Designing a minibinder against futalosine hydrolase

Our target is futalosine hydrolase from Flexistipes, possibly just one domain of it. The site we are looking at is a patch of helices, strands and loops where charged and hydrophobic side chains lie close together. Every structure and outcome here is a model's prediction, untested by experiment.

Here is the target: MEKSVVFVPTLKEAEKIFENVSFIKNNHGLYIAELKNIDVIITGIGKSNAAFSSCISLVNSSYYTVYLLGICGAYRNSGLKPGDIVSITKDYFADEGLMNSDGEYKLLSEMGFTINGGRNYSEFNCAEGLKKVIGNTVSFLSGTDKAAGLYQSKTKASVENMEGASLGMVCERLNISARQVRAVSNFCGDRKKQEWDIKKAFNVLRKFAEDYIL

And here is the starting binder, 63 residues long: SRRRRRRIRRIARELERRLRRLLRRARRRGDGRAVENVELILDILEDGTEEDVQLAVFYYNMM

Here is the predicted structure of the unmutated complex.
Amino acid sequence: MEKSVVFVPTLKEAEKIFENVSFIKNNHGLYIAELKNIDVIITGIGKSNAAFSSCISLVNSSYYTVYLLGICGAYRNSGLKPGDIVSITKDYFADEGLMNSDGEYKLLSEMGFTINGGRNYSEFNCAEGLKKVIGNTVSFLSGTDKAAGLYQSKTKASVENMEGASLGMVCERLNISARQVRAVSNFCGDRKKQEWDIKKAFNVLRKFAEDYIL
Amino acid sequence: SRRRRRRIRRIARELERRLRRLLRRARRRGDGRAVENVELILDILEDGTEEDVQLAVFYYNMM
Repeated sequence: MEKSVVFVPTLKEAEKIFENVSFIKNNHGLYIAELKNIDVIITGIGKSNAAFSSCISLVNSSYYTVYLLGICGAYRNSGLKPGDIVSITKDYFADEGLMNSDGEYKLLSEMGFTINGGRNYSEFNCAEGLKKVIGNTVSFLSGTDKAAGLYQSKTKASVENMEGASLGMVCERLNISARQVRAVSNFCGDRKKQEWDIKKAFNVLRKFAEDYIL
Repeated sequence: SRRRRRRIRRIARELERRLRRLLRRARRRGDGRAVENVELILDILEDGTEEDVQLAVFYYNMM
């Protein structure tokens, strides 16, 4: 029987989503939990970890489909709030480019280079029953309204994460179906105006996994 | 290494002190959401592994 694989950025986040599950290190040094119908693998935070972990786990694998589960920040004008759960169907490499002295921000794609086969984004299949959104994947989280605005000036993204576009690129190049499900834990931008709800974000991710993955 | 583990424990203890101050402030102002968030980070920190401390530091800096 073909298995699915679920990637989660950190071990503790995975433990909140998949309660009473034991993780061990596999032959590649990645934490893995092997369940009946799925494996859960920890990517590590960020684009580099997500690309390495997903590639080494998926190349020559028999996994039929991939999930990436995690939390995200919502841009304040997105209409989203902490506790919302979304399906990212397009995820941009939003902080790879040139930030120049006149305040202009150019993506690598605007400079003649592409990251993902002529595109500066990766695509995911929609998880049924969830709101479809566009995401930004960044290595520098937007902790000010200025930074959030710079990232948004190039995309129509609603949410921000640190892994999605990178993992999506690996899945596309390996021709494996993938879904990215994110729960909003906070707003992007000015930290003094933050509204955080980490517990609610993990609760909705756990319910999603129980209803649709396990 | 023993040096790395000692450094991690030092970071964890300092972070716990800061989180407990935040918790007291959140409780005094009746901010139930802030109480839950800080309690979750304290729970993450309790196991004391390097990964737990790193994640707790990450969330603390995001608040």

The binder meets the site mainly with its second and third helices. Its acidic residues pair with the target's Lys12 and Lys16, while its hydrophobic side chains lie against the target's Leu141, Met162, Trp196 and Ile198. Each candidate carries one or more binder mutations and is compared with the running best.

1. We begin with arginine 33 to threonine, leucine 40 to isoleucine and tyrosine 59 to tryptophan, and the result is a predicted gain. In helix 2, Thr33 still touches the target's Asp197 but gives up the salt bridge, and Ile40 keeps the contacts with target Ile198 and Lys199. In helix 3, Trp59 trades a hydrogen bond to target Glu13 for packing against it, stays on Ile71 and Ile198, and reaches Phe202. The larger ring plausibly fills this hydrophobic spot better, though we cannot divide the credit. Elsewhere, binder Glu36 pairs with Lys199, and binder Asp43 loses Lys16. All three mutations carry forward.

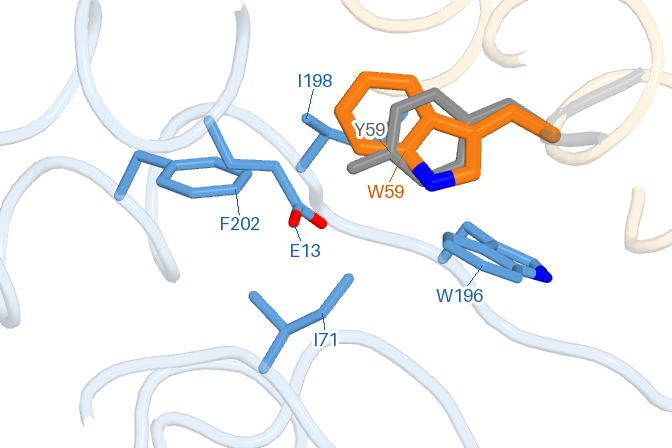
Tyrosine 59 to tryptophan near target Glu13, Ile71, Trp196, Ile198 and Phe202, with the old side chain gray, the new one orange and target residues blue. These views use one predicted model apiece and draw its polar contacts as dashes; the description keeps to bonds found in a majority of the models.

2. Isoleucine 40 to valine with methionine 62 to phenylalanine gives a large predicted loss. The model can no longer place the binder reliably. Ile40 had rested on target Ile198 and Lys199, and Met62 on Leu141 and Trp196. Valine may be too short, or the rigid ring may fit poorly where a flexible chain lay.

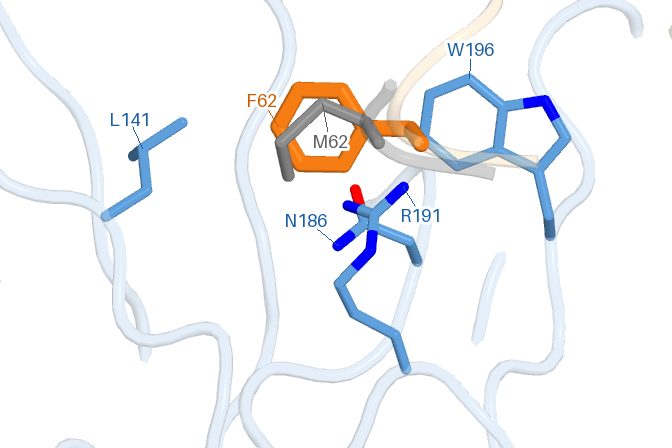
Methionine 62 to phenylalanine, with target Leu141, Asn186, Arg191 and Trp196.

3. Phenylalanine 58 to methionine, on its own, brings a predicted gain. The ring lay against the target's Leu141 and Met162, whereas methionine reaches Ile45. A flexible hydrophobic chain may settle more easily among these residues. Met58 joins the running best.

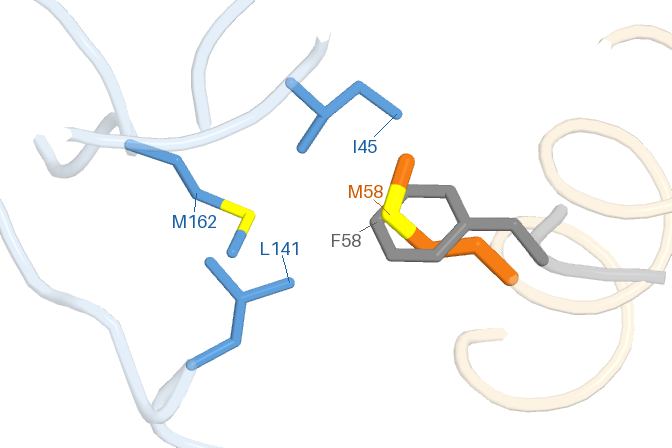
Phenylalanine 58 to methionine, with target Ile45, Leu141 and Met162.

4. Now take aspartate 52 to serine and glutamine 54 to glycine: a predicted gain. Asp52 was packing against target Lys12, which serine only grazes, and position 54 has no lasting target contact either way. Binder Ile44 picks up target Lys16, but the contacts offer no clear explanation. We keep both mutations.

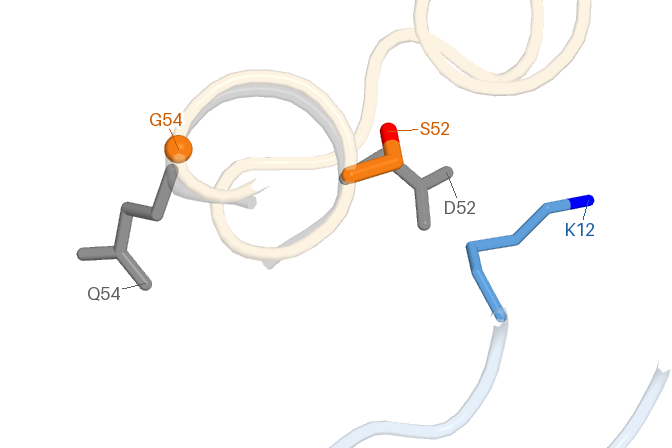
Aspartate 52 to serine and glutamine 54 to glycine, with target Lys12.

5. With methionine 58 to alanine, we see a large predicted loss. In the running best, Met58 only brushes target Ile45 and Met162, and alanine loses even that. Binder Ile44 also leaves Lys16, although binder Asp43 regains its salt bridge there. Such light contacts hardly account for the drop, but alongside the phenylalanine result they suggest that this position needs some bulk, preferably flexible.

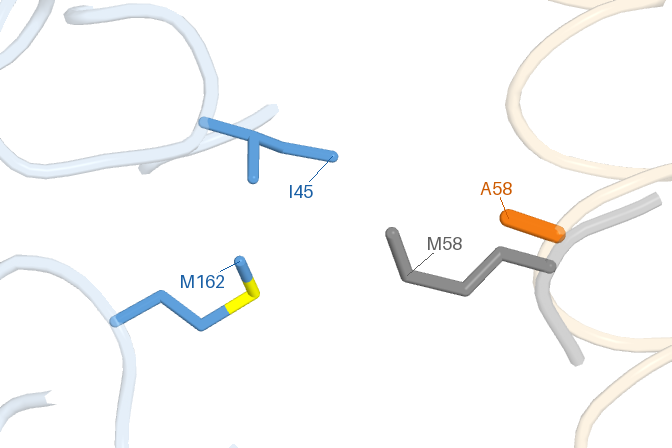
Methionine 58 to alanine, with target Ile45 and Met162.

6. This candidate combines asparagine 37 to methionine, glutamate 51 to valine and methionine 62 to glutamine, for a large predicted loss. No dependable binding arrangement emerges. Asn37 had hydrogen-bonded to the target backbone at Trp196 and Ile198, and Glu51 to the backbone at Leu11, which neither new side chain can do. Glutamine also brings a polar group to where Met62 lay against target Leu141, Arg191 and Trp196. Any of these could be responsible.

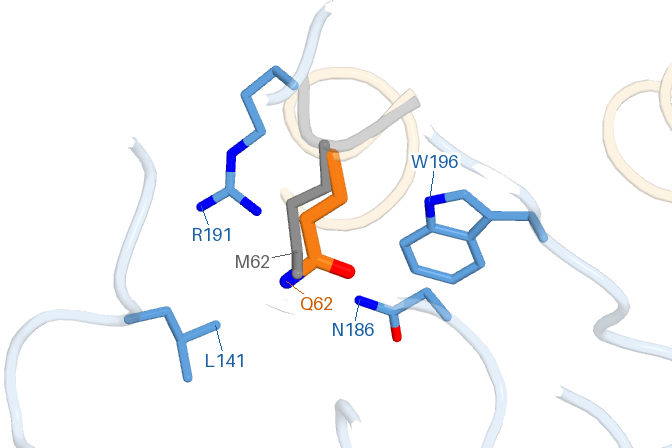
Methionine 62 to glutamine, laid onto the earlier design's pose, with target Leu141, Asn186, Arg191 and Trp196.

7. Glutamate 14 to arginine and glutamate 46 to lysine leave the prediction essentially unchanged. These positions, in helices 1 and 2, make no sustained contact with the target before or after, which probably explains why reversing their charges matters so little. The running best stands.

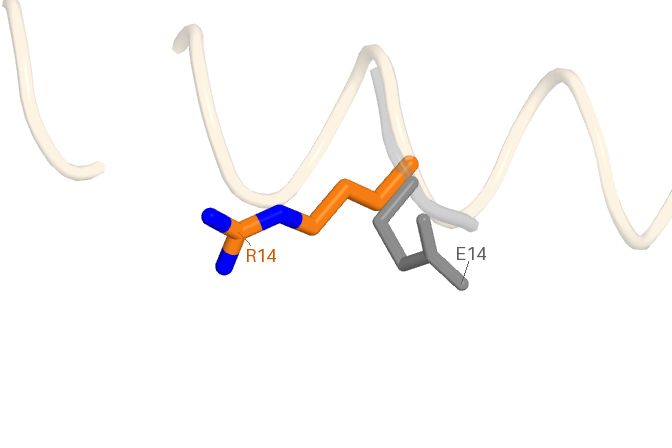
Glutamate 14 to arginine, with no target residue close enough to draw.

8. For glutamate 36 to aspartate with glycine 48 to valine, the prediction is about level. The shorter acid keeps the salt bridge to target Lys199, packs against it, and no longer sits near the like charge of Asp197. Position 48, in a binder loop, stays off the target. Neither mutation is kept.

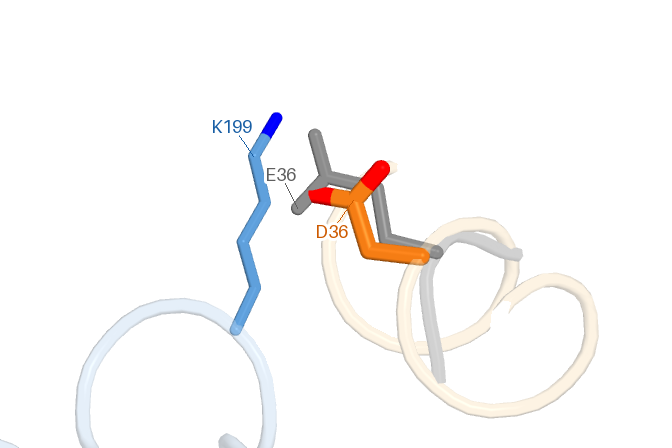
Glutamate 36 to aspartate, with target Lys199.

9. Next come asparagine 37 to phenylalanine, aspartate 47 to glutamate and leucine 55 to valine, producing a large predicted loss. The binder's placement becomes uncertain. Phenylalanine cannot make Asn37's hydrogen bonds to the target backbone. Glutamate lengthens the acid that paired with target Lys12, and valine shortens the side chain that rested on target Thr10. The missing hydrogen bonds are a reasonable suspect, though not an isolated one.

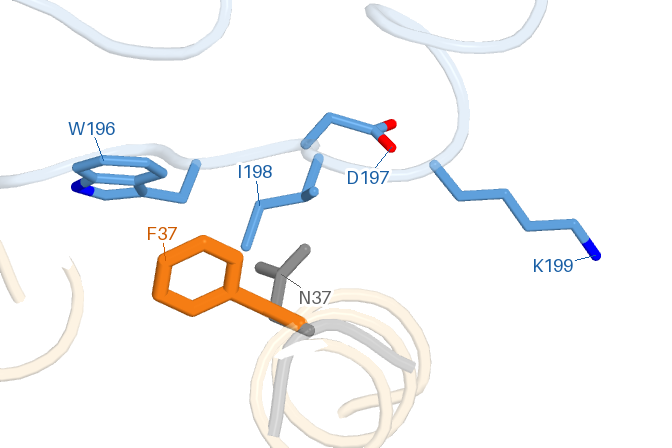
Asparagine 37 to phenylalanine, laid onto the earlier design's pose, with target Trp196, Asp197, Ile198 and Lys199.

10. Glutamate 36 to aspartate, now alone, makes no appreciable predicted difference. The salt bridge with target Lys199 again survives, so either acid seems to serve. We stay with Glu36.

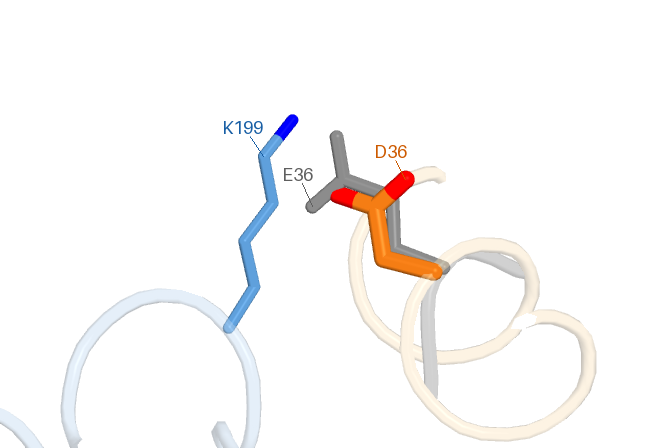
Glutamate 36 to aspartate, beside target Lys199.

11. Pairing isoleucine 40 to valine with aspartate 47 to histidine leads to a large predicted loss. Val40 keeps target Ile198 but touches Lys16 in place of Lys199. His47 drops out of the interface, so that position's salt bridge to target Lys12 disappears. Binder Asp43 pairs with Lys16, evidently without making up for it. Both the lost charge and the smaller side chain may contribute.

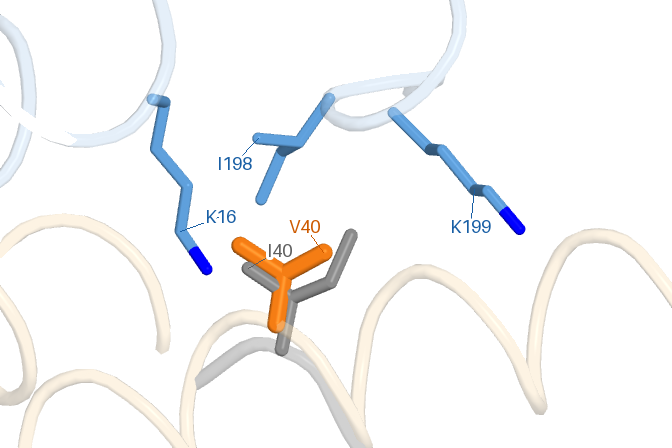
Isoleucine 40 to valine, with target Lys16, Ile198 and Lys199.

12. From glutamate 36 to arginine, glutamate 51 to leucine and methionine 63 to leucine, we get a large predicted loss. The model settles on no trustworthy complex. Arginine puts a positive charge where an acid paired with target Lys199, and Leu51 cannot hydrogen-bond to the backbone of target Leu11. Leu63 alters the binder's tip, which lay against target Trp196. Their separate effects are unknown.

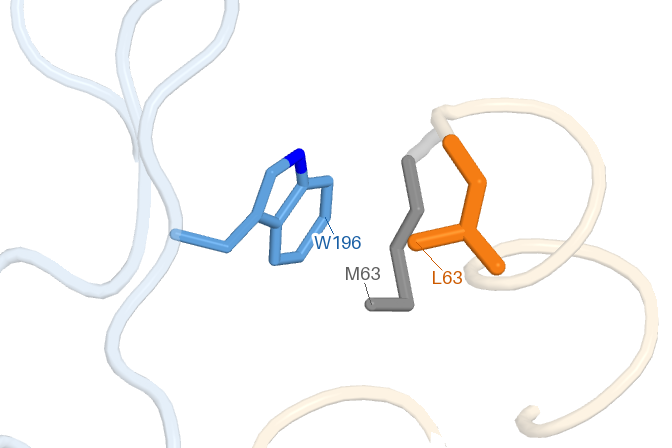
Methionine 63 to leucine, with target Trp196.

13. Arginine 29 to alanine comes out about even in the prediction. This helix 1 position has no regular contact with the target in either form, so its long charged chain appears dispensable. The running best stays as it is.

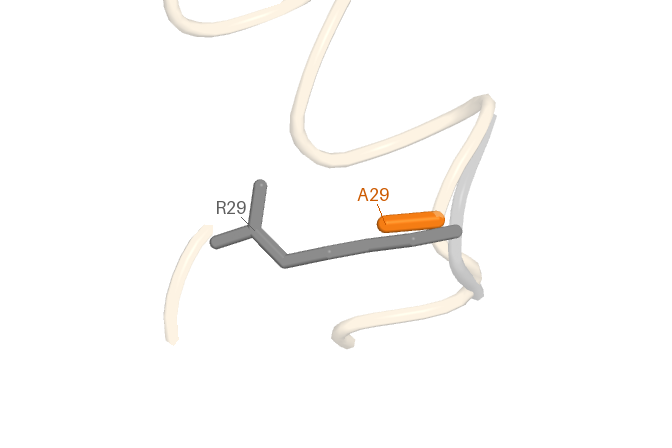
Arginine 29 to alanine, with no target residue near enough to show.

14. Threonine 33 to tryptophan plus asparagine 37 to isoleucine shows a large predicted loss. Again we have no credible placement. A bulky ring replaces the small residue beside target Asp197, and isoleucine removes the amide that bonded to the backbone of target Trp196 and Ile198. Every replacement of Asn37 so far has accompanied this outcome, though always alongside other mutations.

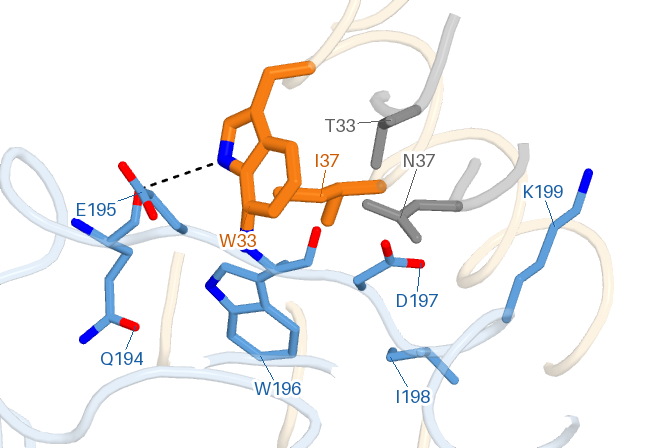
Asparagine 37 to isoleucine and threonine 33 to tryptophan, with the target stretch from Gln194 to Lys199.

15. When we change glutamate 51 to aspartate and leucine 55 to tyrosine, a large predicted loss follows. Both original residues packed on target Thr10, and now the binder has no well-defined position. Aspartate keeps the charge but may fall short of the target's Leu11 backbone, while tyrosine may crowd the space leucine occupied.

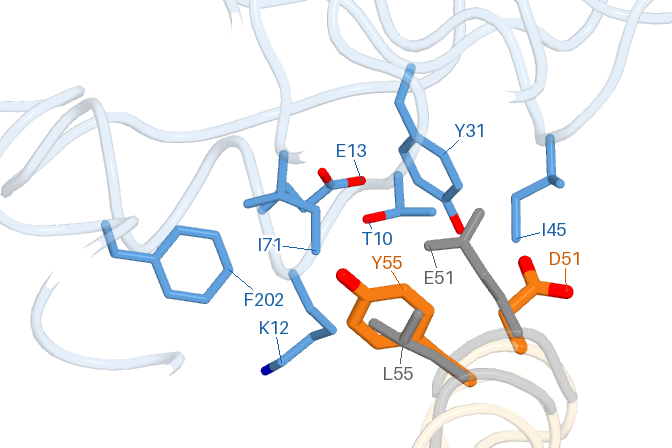
Leucine 55 to tyrosine and glutamate 51 to aspartate, with target residues including Thr10, Lys12, Glu13 and Ile45.

16. Threonine 33 to phenylalanine together with isoleucine 40 to valine amounts to a large predicted loss. The new residues keep the same target partners, Asp197 for Phe33 and Ile198 and Lys199 for Val40. But the binder's Asn37 and Ile41 both stop packing on Ile198, suggesting that helix 2 sits less snugly. Val40 has now appeared in three large predicted losses, never by itself.

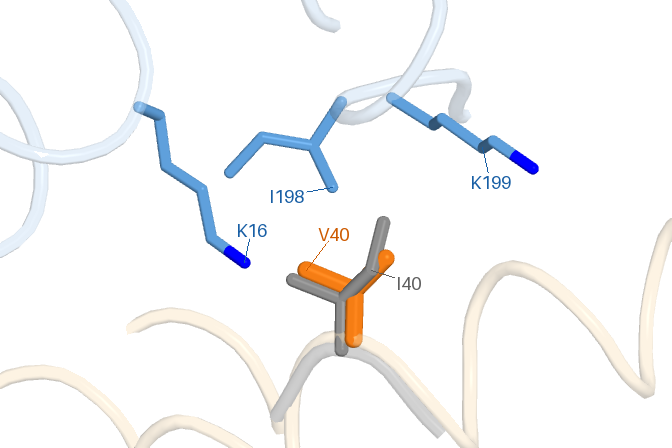
Isoleucine 40 to valine, near target Lys16, Ile198 and Lys199.

17. Glutamate 51 to phenylalanine is a single mutation, and it causes a large predicted loss. The model cannot seat the binder with any certainty. Glu51 had packed on target Thr10 and hydrogen-bonded to the backbone of Leu11. Taken with the valine, leucine and aspartate candidates, this suggests that the position needs both a hydrogen-bond acceptor and the length to deliver it.

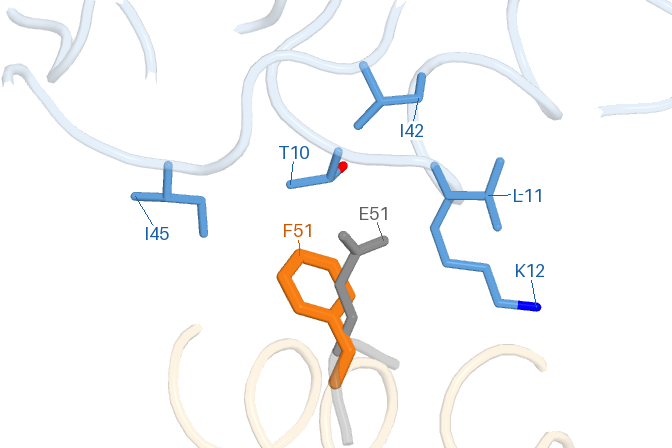
Glutamate 51 to phenylalanine, with target Thr10, Leu11, Lys12, Ile42 and Ile45.

The best design overall is therefore candidate 4, carrying Thr33, Ile40, Ser52, Gly54, Met58 and Trp59. It represents a large predicted gain over the start, and its interface is modelled with confidence.

Its sequence is: SRRRRRRIRRIARELERRLRRLLRRARRRGDGTAVENVEIILDILEDGTEESVGLAVMWYNMM

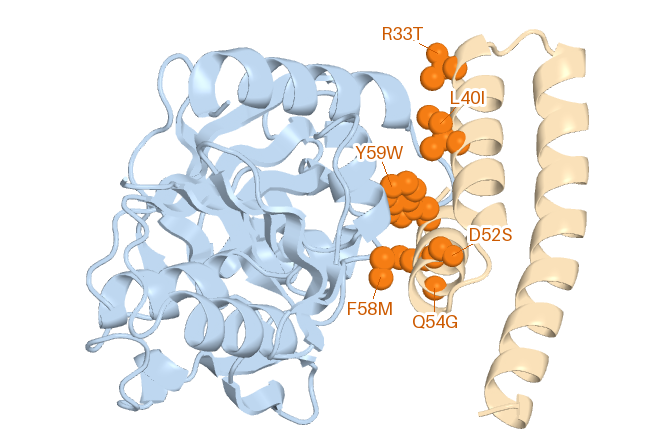
The whole final complex, with the target pale blue, the binder pale orange and the side chains that differ from the start as orange spheres.

So what does this target want? The predictions favor a hydrophobic center, with binder Trp59 against target Ile71, Trp196, Ile198 and Phe202, binder Ile40 and Ile41 on Ile198, and binder Met62 and Met63 on Trp196. At binder position 58, they prefer methionine to phenylalanine and strongly to alanine.

Around that center, they favor polar side chains that reach the target's backbone: binder Glu51 to Leu11, and binder Asn37 to Trp196 and Ile198. They also favor acids facing the target's lysines, with Asp47 at Lys12 and either acid at position 36 beside Lys199.

The clearest things to avoid, by these predictions, are alanine at binder position 58 and phenylalanine at 51. On the weaker evidence of combined mutations, also avoid other replacements of Glu51, hydrophobic residues at 37, valine at 40, large rings at 33, and changes to Asp47, Leu55 or Met62. The mutations tried away from the interface, at 14, 29, 46 and 48, make little predicted difference.